Minibinder design against a Shimazuella GAF domain-containing protein

Target sequence: MDKADLFDELRAEIGSVADGWKGNDAVLYEAVCQLVYDQVEEYKSVSIYLANHDHFKRKFHQGLDYLPEEIPFGETELSIAALRGGLSCHNDNTFIQLCIPFYYGHHLIGEIVIITEPSDNISDDDYTFFCEIASLLENKLQKYK

Starting binder sequence: MEELEELIDNLSKDDDDPILKIAKKYLLRLIKEGADPEFVMKKYEEFMKRIEEMRKIFEEENQ

Here is the predicted structure of the unmutated complex.
């Protein structure tokens, strides 16, 4: 299965969970992490960090531990992505880190963080997919506020 | 430099807005690491502009 077809199936599955969703957002965040990690072999870590007072707190996680559970504001690529208002990709020759913030208005709710190994497989399809997932989360959170 | 730090320190007095807290801490870290004050001020203005743009978009969508 090519990667674009995989993302189409993932989008449909996550959308189905979101459509049947009532109550605690935690189940949706957990489903995103689990479905993405289980189906995209190259992703070594899939996490959602939530903004919590003065730090990012890793609340949902699948895979290997590359980043701390708590990351202070003002440090790392998570802070840079939040300030830029969109997907950030960082490649240091050891691994690739994607940070995708999601908001309610200007209020940062959290970030999707993906770790993968350096590879030609990360492309616009990956970027588009995660931006769509972030938008899905933002749309669901509108009723939360 | 002390005046710039004071300006940035006053950026957020409220725990309700994570993005302002992030901006404050990021800019103060740049100063601590020796970044040029003009660069830090430019980043401050850039972040404030982006935050205001997000506020305006949200207000338009919810009218």

All structures here are models, and every effect on binding is a prediction drawn from them, not a measurement.

Step 1. Pro37Glu/Arg55Lys changes the binder's third helix, where Pro37 has no steady target contact and Arg55 packs against target His106. The variant ranks better and becomes the working design. Lys55 keeps the His106 contact and Glu37 makes none, while binder Arg29 trades its salt bridge with target Glu75 for a hydrogen bond to the Gly74 backbone. These contacts do not explain the gain.

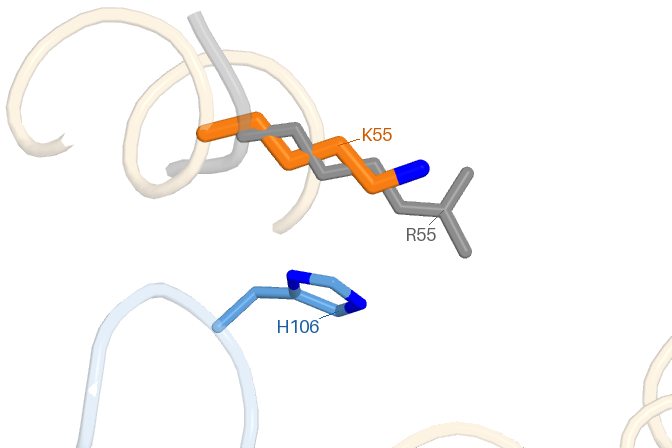
Arg55Lys beside target His106, with the old side chain gray, the new one orange and target residues blue. These views use one predicted model apiece and draw its polar contacts as dashes; a bond that most other predictions lack is treated as absent in the text.

Step 2. Lys21Pro/Lys25Asp/Arg29Tyr/Met54Phe alters both contacting helices. In the second, Lys21 and Arg29 hydrogen-bond to the target backbone at His53 and Gly74, Lys25 pairs with target Asp54, and both lysines touch target Phe73. In the third, Met54 rests on target Tyr103 and His106. Computed binding goes down sharply, and no reliable complex emerges. A proline within the helix and an aspartate facing target Asp54 are both plausible causes.

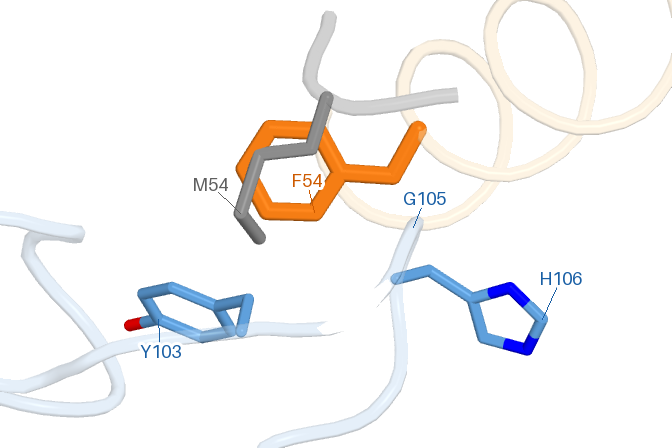
Met54Phe with target Tyr103, Gly105 and His106.

Step 3. Ile19Leu/Ala35Lys replaces a second-helix residue that packs on target Ala82 and Leu83, along with a loop residue that has no regular contact. The ranking is about level, so neither replacement is kept. Leu19 retains Ala82 but exchanges Leu83 for target Tyr103, and Lys35 stays out of the interface. One hydrophobic contact seems to substitute for another.

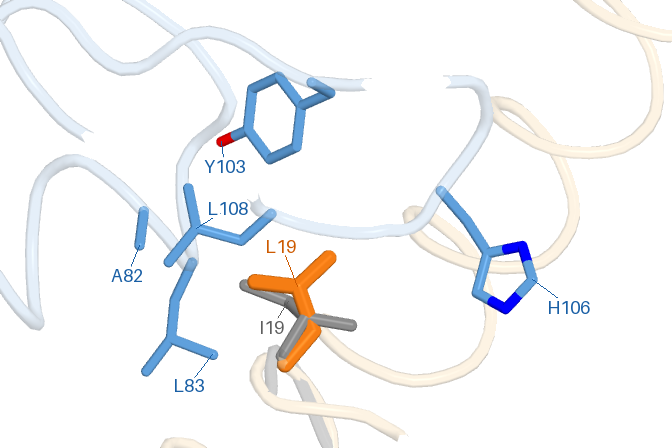
Ile19Leu among target Ala82, Leu83, Tyr103, His106 and Leu108.

Step 4. In Asp16Pro/Pro18Ile, the old loop aspartate only grazes target His107, while Pro18, at the start of the second helix, touches target Ala51 and Phe73. This variant outperforms the working design in silico and takes its place. Ile18 keeps both contacts and adds target Asn52 and Leu108, whereas Pro16 has no steady partner. Fuller coverage of this hydrophobic patch may be responsible, though Pro16 could also stiffen the loop. Binder Lys43 now lies near the like-charged target Arg84.

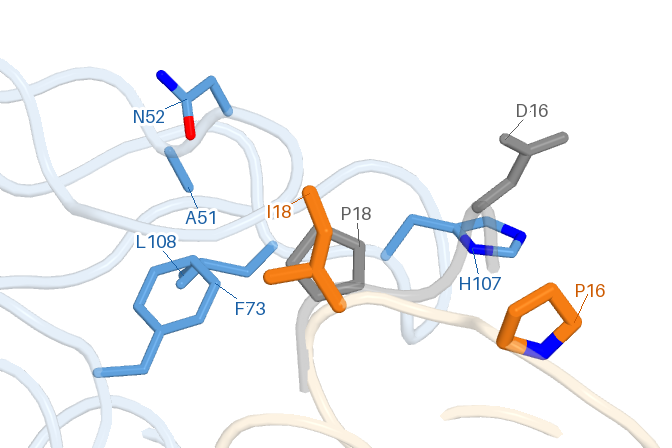
Pro18Ile and Asp16Pro with target Ala51, Asn52, Phe73, His107 and Leu108.

Step 5. Ile19Leu/Lys25Ala changes the residue on target Ala82 and Leu83 and shortens a lysine lying against target Phe73. The result is a poorer predicted binder and is set aside. Leu19 touches target Ala82, Tyr103 and Leu108, and Ala25 still reaches Phe73, but binder Ile18 loses target Asn52. Since Leu19 appeared harmless in step 3, suspicion falls on losing the long, positive side chain at 25, although the background has also changed.

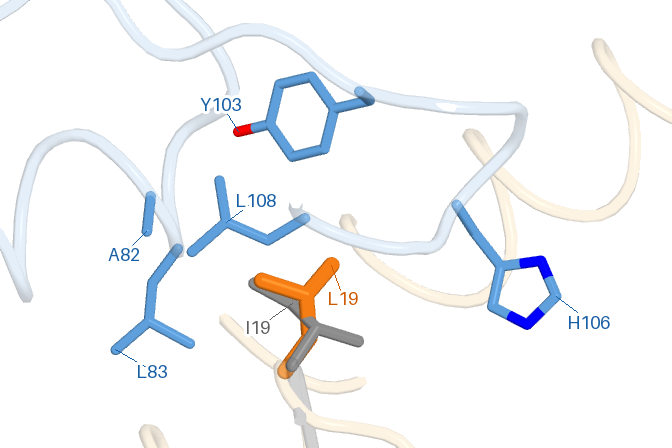
Ile19Leu with target Ala82, Leu83, Tyr103, His106 and Leu108.

Step 6. Ile19Met/Lys25Arg/Lys55Ala/Glu61Met revisits the contacts of Ile19 with target Ala82 and Leu83, Lys25 with target Phe73, and Lys55 with target His106. It also removes Glu61's hydrogen bond to target Gln142. The variant comes out behind in the prediction. Met19 adds target Tyr103 and Leu108, Arg25 and Ala55 keep their partners, and Met61 merely brushes Gln142. The lost hydrogen bond may matter, as may binder Ile51 leaving target His106, but no single cause can be separated.

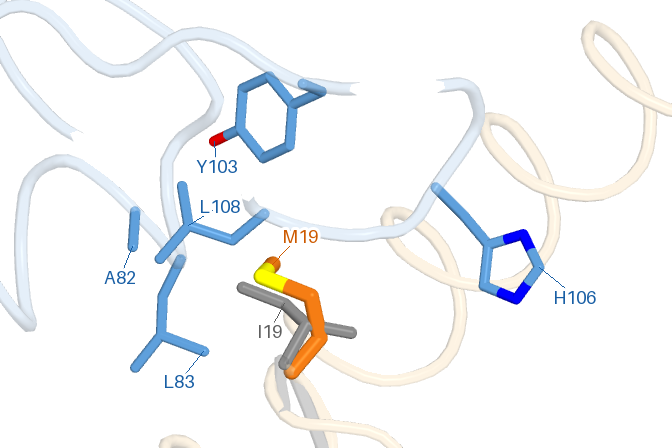
Ile19Met among target Ala82, Leu83, Tyr103, His106 and Leu108.

Step 7. Asp15Leu/Ile22Phe pairs a loop position lacking steady contacts with one in the second helix, where Ile22 sits among target Phe73, Ser79 and Leu83. The design ranks far worse, and its placement on the target is uncertain. A likely explanation is that a rigid aromatic ring is too bulky for the space isoleucine occupies.

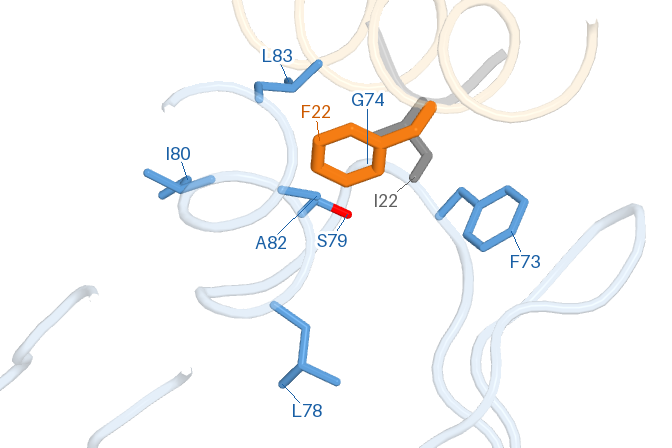
Ile22Phe, overlaid on the working design's pose, near target Phe73, Ser79 and Leu83.

Step 8. Arg50Glu/Phe58Met changes the third helix. Arg50 packs on target Arg84 and Gly85 and hydrogen-bonds to their backbone, while Phe58 covers target Tyr104 and Gly105. Computed binding goes down steeply. Met58 preserves both contacts, but Glu50 retains only packing against Arg84. An acid might seem suited to a nearby arginine, yet it cannot donate hydrogen bonds to backbone carbonyls, which probably accounts for much of the loss.

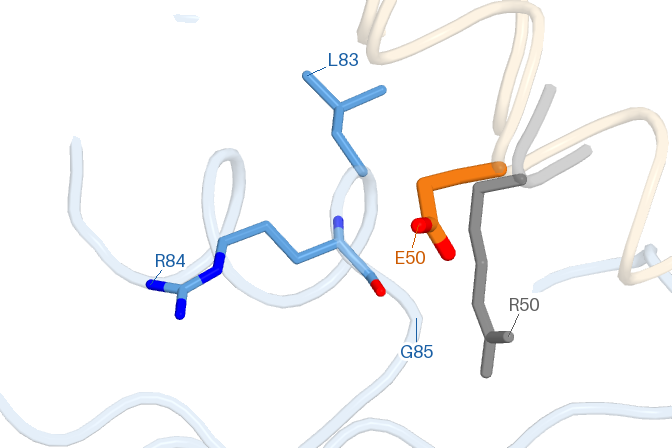
Arg50Glu beside target Leu83, Arg84 and Gly85.

Step 9. Asp15Tyr/Arg29Asn replaces the noncontacting loop aspartate and the second-helix arginine, which in the working design again forms a salt bridge with target Glu75. The pair underperforms in silico. Tyr15 finds no steady partner, Asn29 hydrogen-bonds to the backbone of target Gly74, and binder Asp17 shifts from target His107 to His106. A short neutral amide may be a poor substitute for a positive charge beside Glu75.

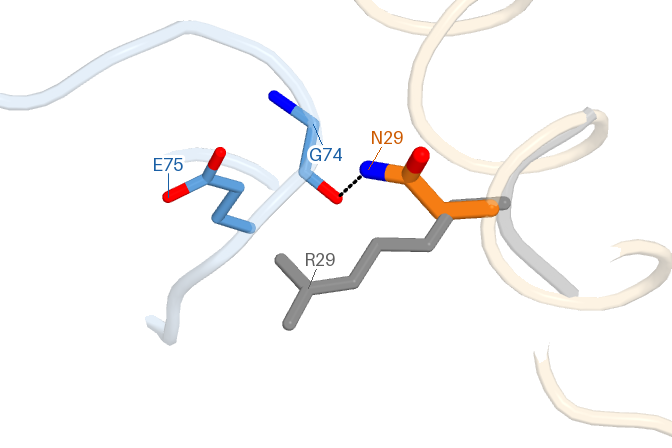
Arg29Asn near target Gly74 and Glu75.

Step 10. Asp17Asn/Ile57Ala neutralizes a loop residue that packs on and hydrogen-bonds to target His107, and trims a third-helix residue outside the interface. Computed binding is essentially unchanged, and the working design stays. Asn17 bonds to both His107 and the backbone of target His106, while binder Ile19 moves from target Ala82 and Leu83 to Tyr103. The negative charge at 17 appears dispensable.

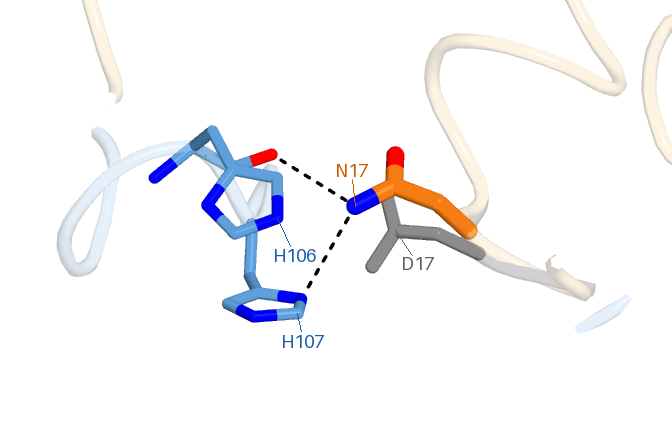
Asp17Asn with target His106 and His107.

Step 11. Lys25Arg/Phe58Leu involves the lysine against target Phe73 and the ring over target Tyr104 and Gly105. The variant ranks about the same and is not adopted. Arg25 stays on Phe73 and adds a hydrogen bond to the backbone of target Asp54, while Leu58 keeps the ring's contacts. Both sites seem to accept a chemically similar side chain.

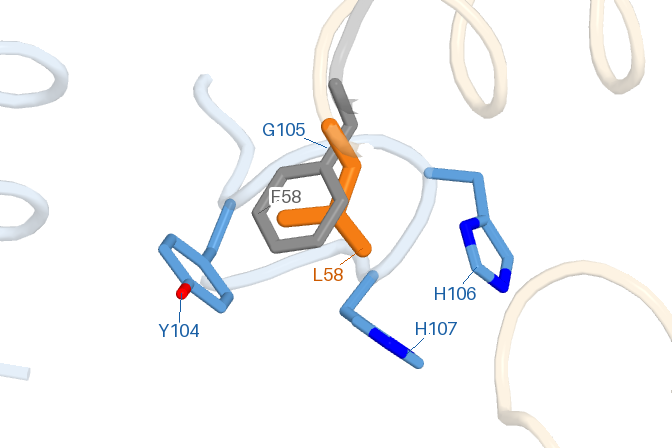
Phe58Leu against target Tyr104, Gly105, His106 and His107.

Step 12. Leu11Ile/Asp17Asn/Ile19Leu/Lys43Leu spans the loop and both helices. Leu11 has no steady contact, Asp17 engages target His107, Ile19 packs on target Ala82 and Leu83, and third-helix Lys43 sits near target Arg84. The combination is a better predicted binder and becomes the working design. Ile11 remains outside the interface, Asn17 bonds to the target His106 backbone, Leu19 touches target Ala82, Tyr103 and Leu108, and Leu43 only skims Arg84. Binder Ile22, Ala23 and Phe47 gain contacts with target Phe56, Leu83 and Ile80, respectively. Neither Asn17 nor Leu19 brought a gain in earlier combinations, so relief of charge repulsion at 43 is an attractive explanation, though it is not isolated.

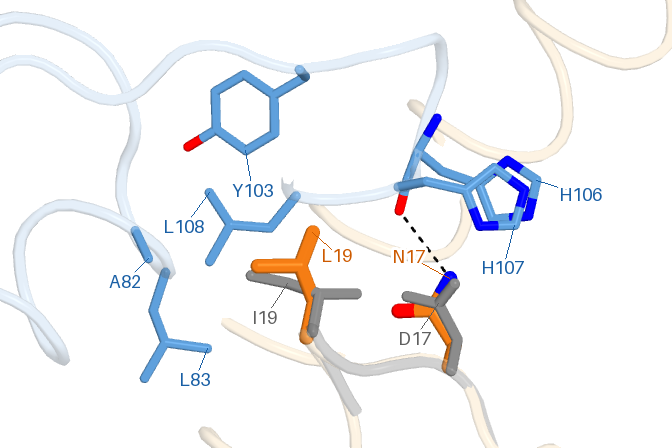
Ile19Leu and Asp17Asn with target Ala82, Leu83, Tyr103, His106, His107 and Leu108.

Step 13. Ile18Val/Asn62His shortens the residue on target Ala51, Phe73 and Leu108 and replaces a third-helix asparagine that scarcely reaches target Lys145. The prediction holds level, leaving the working design in place. Val18 gives up Ala51 but keeps the other two, and His62 has no steady contact. A smaller branched hydrophobe apparently suffices at 18.

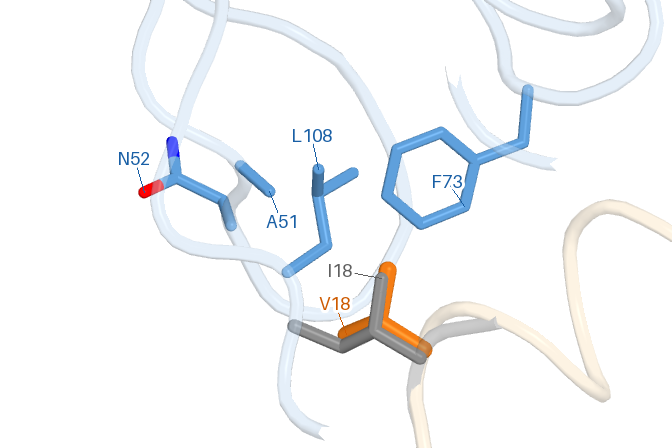
Ile18Val with target Ala51, Asn52, Phe73 and Leu108.

Step 14. Lys21Glu/Phe58Leu reverses the charge of a residue bonded to the target His53 backbone and replaces the ring now touching target Tyr104, Gly105 and His106. The ranking barely moves, and neither is carried forward. Glu21 loses the hydrogen bond but packs on target Phe73, while Leu58 retains Tyr104 and Gly105. This suggests that neither that bond nor an aromatic ring at 58 is essential.

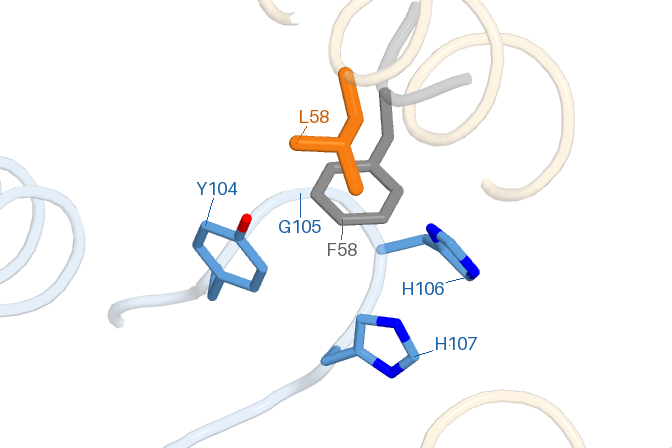
Phe58Leu beside target Tyr104, Gly105, His106 and His107.

Step 15. Leu19Phe/Tyr26His changes two second-helix residues. Leu19 fits among target Ala82, Tyr103 and Leu108, and Tyr26 lies across target Gly74, Ile80 and Leu83. The variant underperforms by a wide margin in silico, with no dependable binding arrangement. Phenylalanine may crowd the first site, or the smaller, more polar histidine may cover the second poorly.

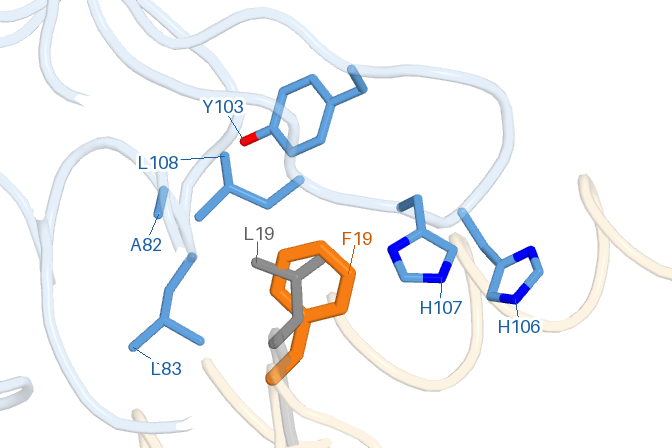
Leu19Phe among target Ala82, Leu83, Tyr103, His106, His107 and Leu108.

Step 16. Leu19His/Ile22Val again replaces the leucine among target Ala82, Tyr103 and Leu108, and shortens Ile22, which touches target Phe56, Phe73, Ser79 and Leu83. The design comes out far behind in the prediction. His19 touches Tyr103 and hydrogen-bonds to the target backbone at Ala82 and His106, but Leu108 is no longer contacted by either it or binder Ile18. Val22 loses Phe56. The new polar bonds apparently cannot repay the lost hydrophobic packing.

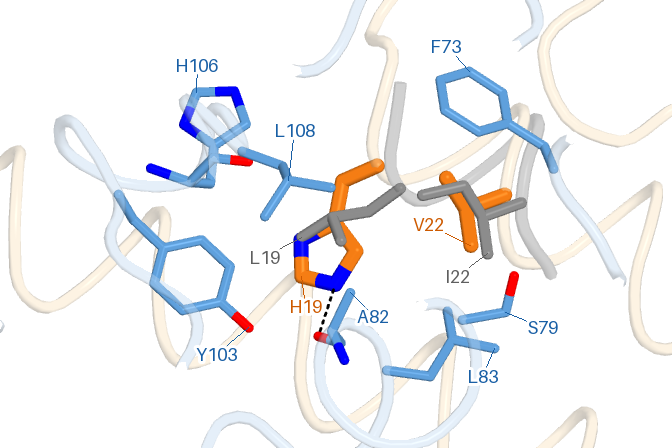
Ile22Val and Leu19His with target Phe73, Ser79, Ala82, Leu83, Tyr103, His106 and Leu108.

Step 17. Asn17Leu/Ile18Val removes the side chain bonded to the target His106 backbone and shortens the one on target Ala51, Phe73 and Leu108. Computed binding stays roughly where it was, so the working design is retained. Leu17 packs against target His106 and His107, and Val18 keeps only Phe73. Packing at 17 may stand in for the hydrogen bond.

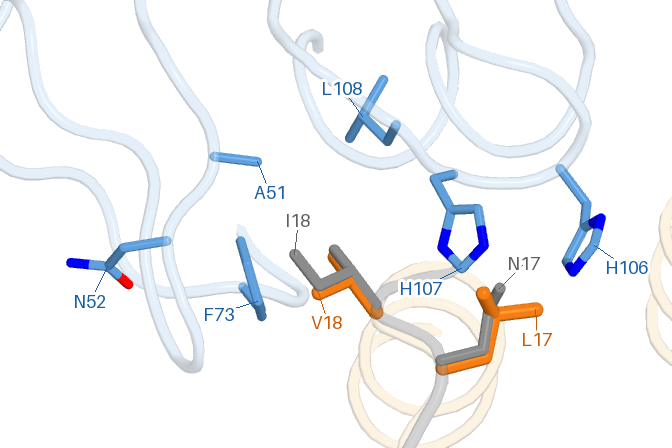
Ile18Val and Asn17Leu with target Ala51, Asn52, Phe73, His106, His107 and Leu108.

Step 18. Ile18Asp/Ala23Asp/Glu46Gln/Phe47Tyr affects both helices. Ile18 touches target Ala51, Phe73 and Leu108, Ala23 touches target Leu83, Glu46 forms a salt bridge with target Arg84, and Phe47 packs on target Ile80 and Leu83. The result is a much poorer predicted binder that the model cannot place with confidence. Burying two carboxylates against hydrophobic surface is probably costly, and the neutralized salt bridge and added hydroxyl could contribute.

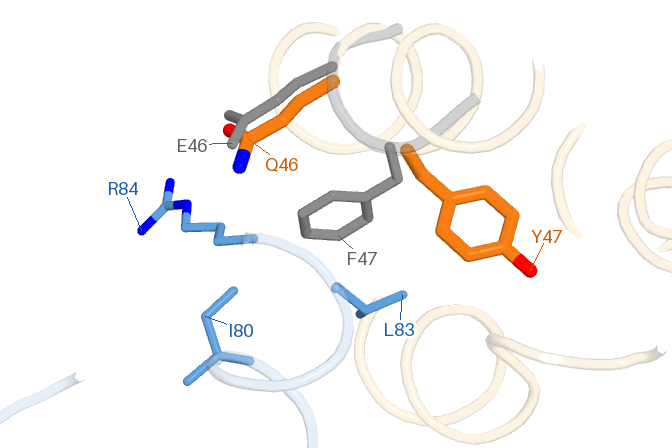
Phe47Tyr and Glu46Gln, overlaid on the working design's pose, near target Ile80, Leu83 and Arg84.

Step 19. Ile22Ala/Tyr26Asn shrinks the residue against target Phe56, Phe73, Ser79 and Leu83 and the one across target Gly74, Ile80 and Leu83. The pair ranks far worse, and no trustworthy complex is obtained. Losing two large side chains a helical turn apart likely hollows out the center of the interface.

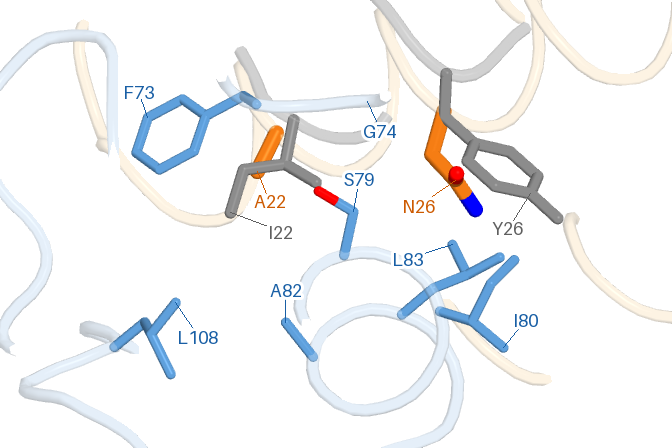
Ile22Ala and Tyr26Asn with target Phe73, Gly74, Ser79, Ile80, Ala82, Leu83 and Leu108.

The best design overall comes from step 12 and carries Leu11Ile/Asp16Pro/Asp17Asn/Pro18Ile/Ile19Leu/Pro37Glu/Lys43Leu/Arg55Lys. It ranks far better than the starting binder, and its interface is confidently predicted.

Final sequence: MEELEELIDNISKDDPNILLKIAKKYLLRLIKEGADEEFVMKLYEEFMKRIEEMKKIFEEENQ

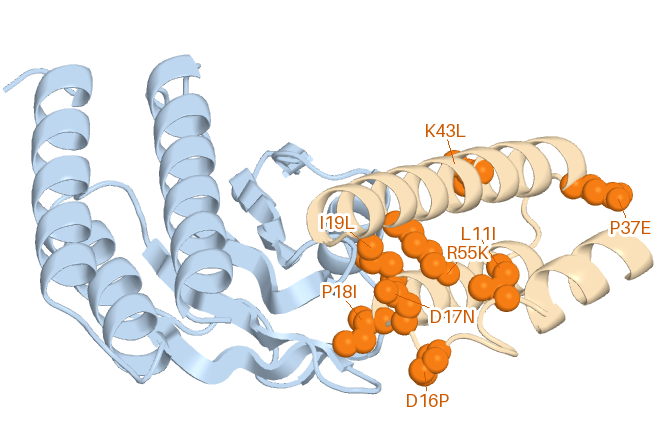
The whole final complex, with the target pale blue, the binder pale orange and side chains that differ from the start as orange spheres.

The predictions favor a closely fitted hydrophobic center over target Phe73, Ala82, Leu83, Tyr103 and Leu108. On the binder, that means isoleucine or valine at 18, leucine or isoleucine at 19, and isoleucine at 22, with Ala23, Tyr26 and Phe47 surrounding target Leu83. Met54 and either phenylalanine or leucine at 58 cover the target stretch from Tyr103 to His106.

Around that center, the models favor binder Arg50 donating hydrogen bonds to the target backbone at Ala82 to Arg84, binder Arg29 facing target Glu75, and an acid at 46 with a neutral residue at 43 near target Arg84. Lysine or arginine suits 25, while 17 and 21 tolerate more varied chemistry.

Because replacements were always made in groups, the warnings are inferences. The predictions argue against aromatic rings at 19 or 22, shrinking 22 or 26, acids at 18 or 23, and giving up the arginine at 29 or 50.